An isoleucine just ahead of three terminal glycines marks one end of the site on ThiS, a bacterial thiamine biosynthesis protein. From this tail the site extends across several strands and their neighbouring loops.

The target sequence was: MQIYVNGTSRTVPEPIGLMALLLEMGLVGKRIAVEINHEIVPRTQQGDRILRDGDRIEIVQAIGGG

The starting design, a helical minibinder of 93 residues, was: SEITYEDIQKFLEENFGGASSEEDMLIAIVLAGALMKLRQKGIIEDEEELKEIVRFAFDNFVDEEFEGLEEDTEELIEITVEYIKEFLKEVLQ

Predicted starting complex, target first:
């Protein structure tokens, strides 16, 4: 399936969870803010979120401490 | 309007790229969430509305262990609102 991450298209397996995407990006354990389709994904829901074809994921990393 | 995710990321890098304190890292994640919400809602300059957006970001992006620090939370909210005002000056001219 095809998703969009920070405006860049990406082909990924279906099904794939948000956490698996974050792991590929090296962002697990980082302080990040996430939106999918213009809706904030709370930190407590990020672990259970399953991505769907055409999802637009926006990720902003809070910087510092790393 | 014209707030982009790139504007948000650049501002965070400029202000928190060398942050080492736990307080600064906490402000950075709350600010990130608040600016994403502000982008969704449009430009808001009313201070009480900005505080509500910051509180929303705190509730959604900060671990529950910080919820018991209400006195520090209010100070953090006020500091974060000042960063939002600075961000808006930078991107909106």

The binder's first helix lay along target residues E58 to I63, its second crossed the strands, and its third met target I40 to R43. All structures and outcomes here were computed by a predictive model; none was measured.

The first candidate was modified through Y5T+Q40I, and its predicted affinity rose. In helix 1, threonine traded the tyrosine's hydrogen bond to target E35 for one to E58 and reached V60. In helix 2, glutamine had bonded to the backbone of target H38, whereas isoleucine rested against target E35, H38, E39 and I40, plausibly burying more nonpolar surface. Binder R39 also gained a salt bridge to target E35. This candidate became the current lead.

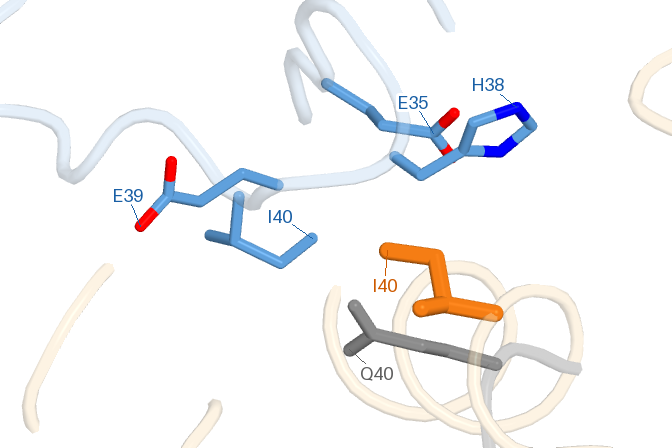
Q40I is shown with the old side chain gray, the new one orange, and target E35, H38, E39 and I40 blue. In every panel, a dashed line is a polar contact in that particular model; the text counts only contacts that most of the models share.

With L12Y+A32S, affinity was expected to decrease sharply. These positions, in helices 1 and 2, had only grazed the target around V60 and A62. The candidate could not be placed reliably on the target, so crowding by the larger, more polar side chains remained a conjecture.

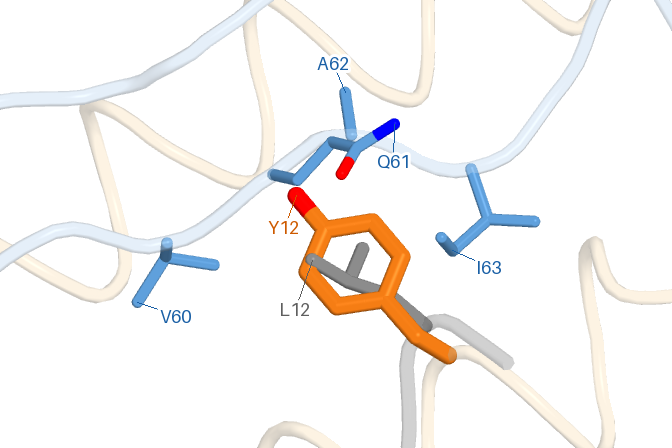
L12Y is laid onto the earlier design's pose beside target V60, Q61, A62 and I63.

After F16Y+A19Q+N60W, predicted affinity was lower. Binder positions 16 and 19 stayed marginal to the target's tail. In helix 3, tryptophan covered target I40 and P42, but the backbone hydrogen bond to target R43 disappeared, and binder F56 lost target I40. The bulky ring may have displaced this segment.

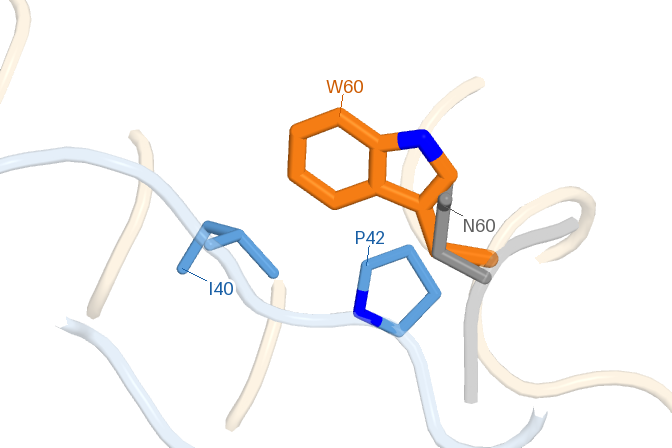
N60W is shown with target I40 and P42.

The binder was next modified through M25Q+I40L+F61S, and its computed affinity fell. In helix 3, F61 had covered target A33 and I40, while serine made no lasting contact, probably leaving that hydrophobic patch exposed. In helix 2, leucine lost target E39 and I40, and Q25 shifted from the tail's glycines to target I63. Any of these could have contributed.

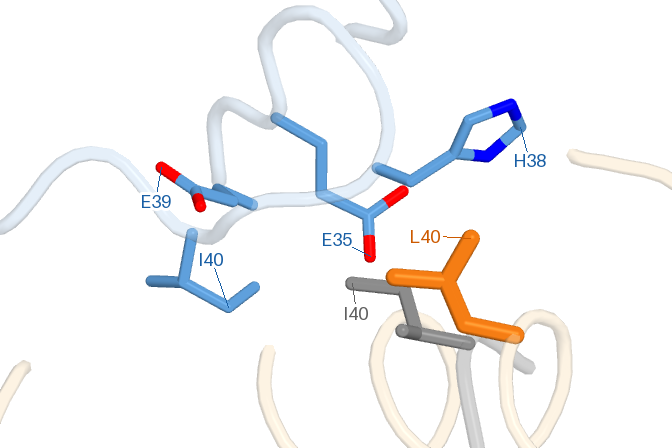
I40L is shown with target E35, H38, E39 and I40.

With M25K+M36L+E65S, affinity was predicted to increase. In helix 2, lysine kept the contacts with target G64 and G65, while leucine stayed over target A33 to E35, exchanging E58 and V60 for I40. Loop residue S65 hydrogen-bonded to target R31, where glutamate had found no stable partner, and binder R39 added a salt bridge to target E58. The new polar pairings may have helped, and all three changes were kept.

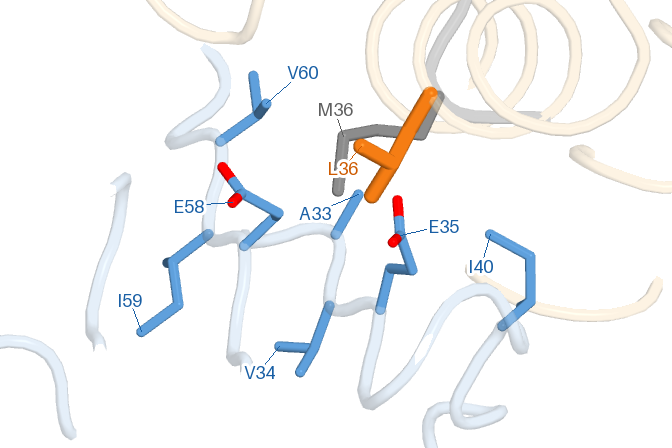
M36L is shown with target A33, V34, E35, I40, E58, I59 and V60.

After I8M+K37T, modelled affinity was higher. Methionine in helix 1 leaned on target V60 as isoleucine had, and position 37 in helix 2 still only skimmed target I40. Binder A32 now also met target V60, suggesting that flexible methionine let the helices settle around the valine. Both changes joined the current lead.

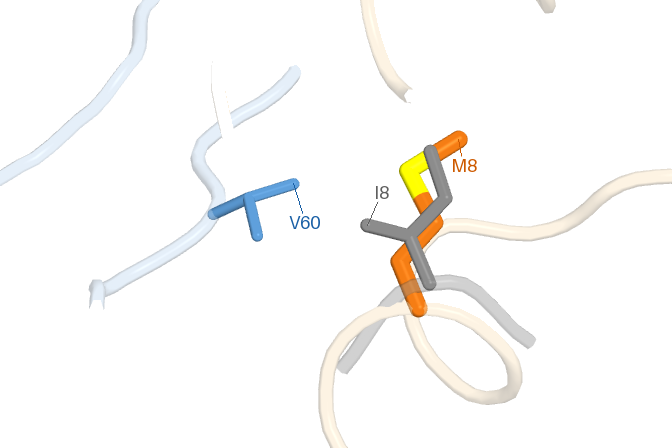
I8M is shown with target V60.

The binder's loops were modified through G17L+A19F+S65P, and predicted affinity held roughly steady. The larger hydrophobic side chains found little to cover: L17 merely brushed target I63, and F19 had no lasting partner. Proline lost the hydrogen bond to target R31, perhaps offset by new links from binder K25 to target R31 and binder D63 to target R43. The current lead was retained.

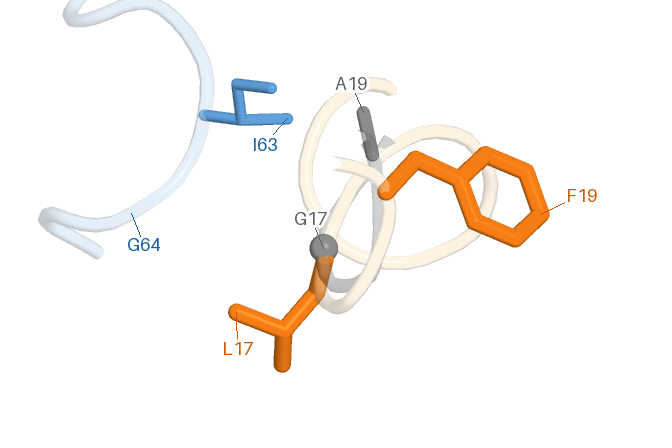
A19F and G17L are shown with target I63 and G64.

With Q9Y+A28V+D63N, a large decrease in affinity was expected. Binder Q9 in helix 1 had hydrogen-bonded to the backbone of target Q61, A28 in helix 2 had bordered target A62 and I63, and loop residue D63 had touched target R43. No dependable complex emerged, so a broken hydrogen bond or crowding by valine could only be suspected.

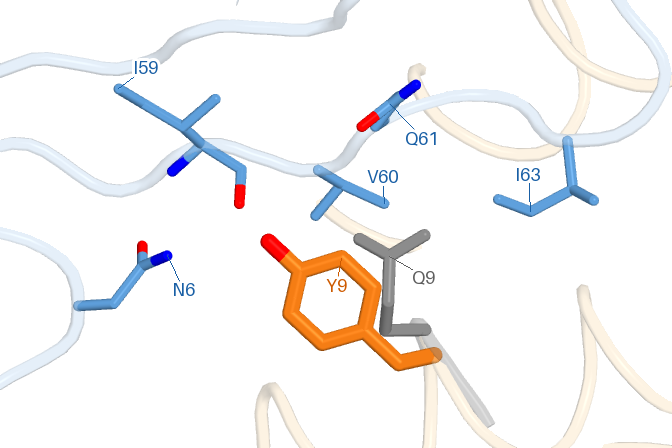
Q9Y is laid onto the earlier design's pose beside target N6, I59, V60, Q61 and I63.

After M8L+F16Y+S65D, computed affinity was much lower. Leucine still met target V60, but binder T5 and A32 no longer did, hinting at a looser fit around that valine. Y16 in helix 1 only grazed target A62. Aspartate lost the hydrogen bond to target R31, although the candidate containing S65P had absorbed the same loss.

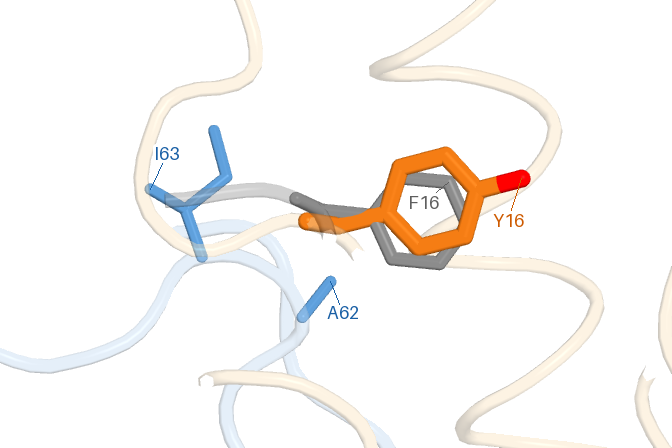
F16Y is shown with target A62 and I63.

Helix 1 and its following loop were modified through E13H+F16L+A19V, and predicted affinity hardly moved. Histidine gave up the glutamate's contact with target I63, L16 remained peripheral, and V19 lost a faint touch on target G64. These side chains apparently contributed little, and the changes were not adopted.

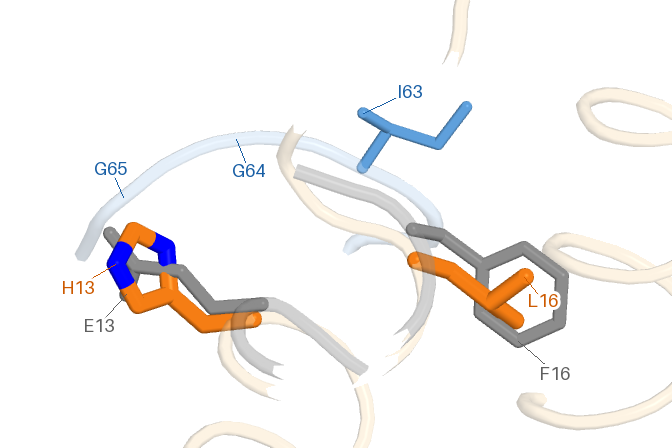
F16L and E13H are shown with target I63, G64 and G65.

With A28M+A32L, affinity was expected to drop steeply. Both alanines faced the target from helix 2, A28 near target A62 and I63, and A32 against target V60 and A62. The candidate had no trustworthy placement, plausibly because long side chains could not fit where methyl groups had allowed a close approach.

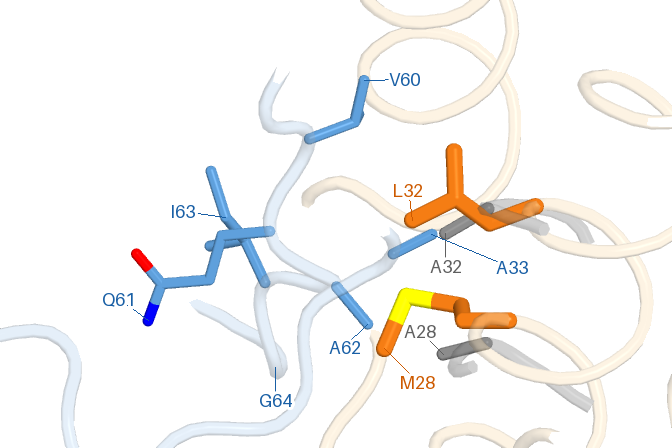
A32L and A28M are shown with target A33 and V60 to G64.

After L12I+D24E+I44T, predicted affinity was higher. Position 12 in helix 1 still touched lightly near target V60, while position 24 in helix 2 and loop position 44 stayed off the interface. Binder L36 moved from target I40 to V60, and binder T5 lost its packing against target E58 and V60. The contacts offered no clear explanation, but all three changes were carried forward.

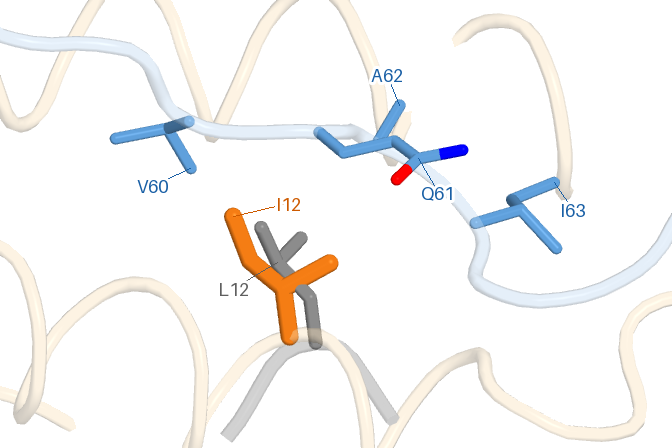
L12I is shown with target V60, Q61, A62 and I63.

Helices 1, 3 and 4 were modified through E6K+E49V+V81A, and computed affinity stayed about level. None of these positions engaged the target consistently before or after, which probably explained why even a charge reversal was tolerated. The current lead stood.

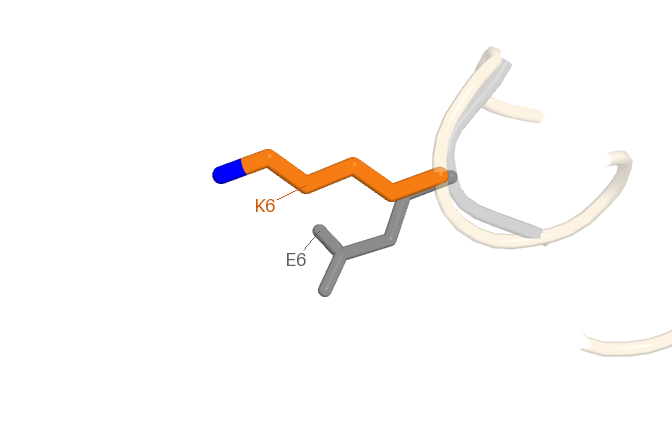
E6K is shown with no target residue close enough to draw.

With E2N+F58W+V62A, affinity was predicted to increase. Loop position 2 and position 58 in helix 3 remained off the interface, and loop position 62 still only brushed target R43. However, binder N60 gained contact with target I40, and binder F61 with target V41, suggesting an indirect adjustment of helix 3. This candidate became the current lead.

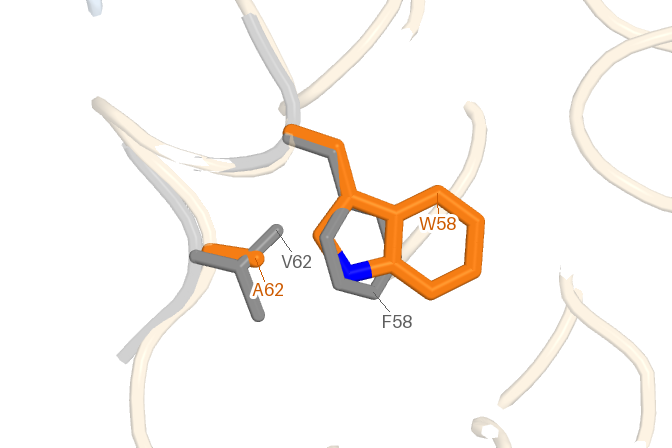
V62A and F58W are shown with no target residue close enough to draw.

After F16W+E64L, modelled affinity was lower. Tryptophan in helix 1 skimmed target I63 and G64 just as phenylalanine had. Loop residue E64 had formed a salt bridge with target R43 that uncharged leucine could not replace, and binder S65 lost its bond to target R31. These polar losses seemed the likelier cause.

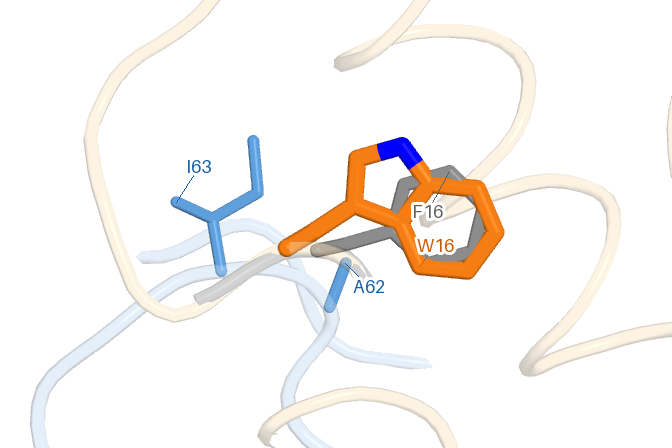
F16W is shown with target A62 and I63.

The binder was modified through F16L+L36A+F66H, and its predicted affinity fell markedly. L36 in helix 2 had spanned target A33, V34 and V60, whereas alanine met only E35. Loop position 66 lost target R31, and binder R39 lost its salt bridge to target E58. Since F16L had appeared in a neutral candidate, suspicion fell on the other changes, particularly the hydrophobic bulk removed at position 36.

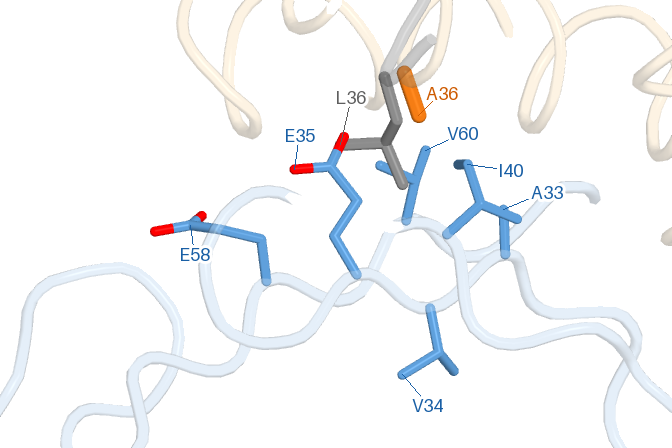
L36A is shown with target A33, V34, E35, I40, E58 and V60.

The best design was the candidate that introduced E2N+F58W+V62A, inheriting Y5T+Q40I, M25K+M36L+E65S, I8M+K37T and L12I+D24E+I44T. Its interface was modelled confidently, and it was predicted to bind far better than the starting design.

Its sequence was: SNITTEDMQKFIEENFGGASSEEEKLIAIVLAGALLTLRIKGITEDEEELKEIVRFAWDNFADESFEGLEEDTEELIEITVEYIKEFLKEVLQ

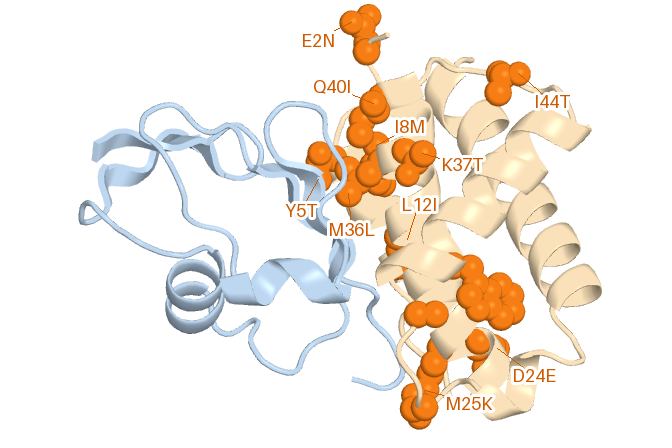
The final complex is shown with the target pale blue, the binder pale orange, and side chains that differ from the start as orange spheres.

Against ThiS, the predictions favored a closely fitted hydrophobic centre, although changes always came in groups and individual roles were inferred. Binder M8 and L36 covered target V60, binder I29 lay against target I32 and A62, and binder I40, F56 and F61 gathered around the target's own I40. Small alanines at binder positions 28 and 32 appeared to let helix 2 lie close.

Around that centre, the predictions favored complementary polar groups. Binder T5 and Q9 hydrogen-bonded to target E58 and Q61, and positively charged binder R39 paired with target E35 and E58. The backbone of binder N60 and the acidic and hydroxyl side chains of D63, E64 and S65 engaged the target arginines R31 and R43, with binder F66 resting on the former. The changes to avoid were those that enlarged the close-lying alanines, shrank binder L36 or F61, or put bulky or nonpolar side chains in place of binder Q9, N60 or E64.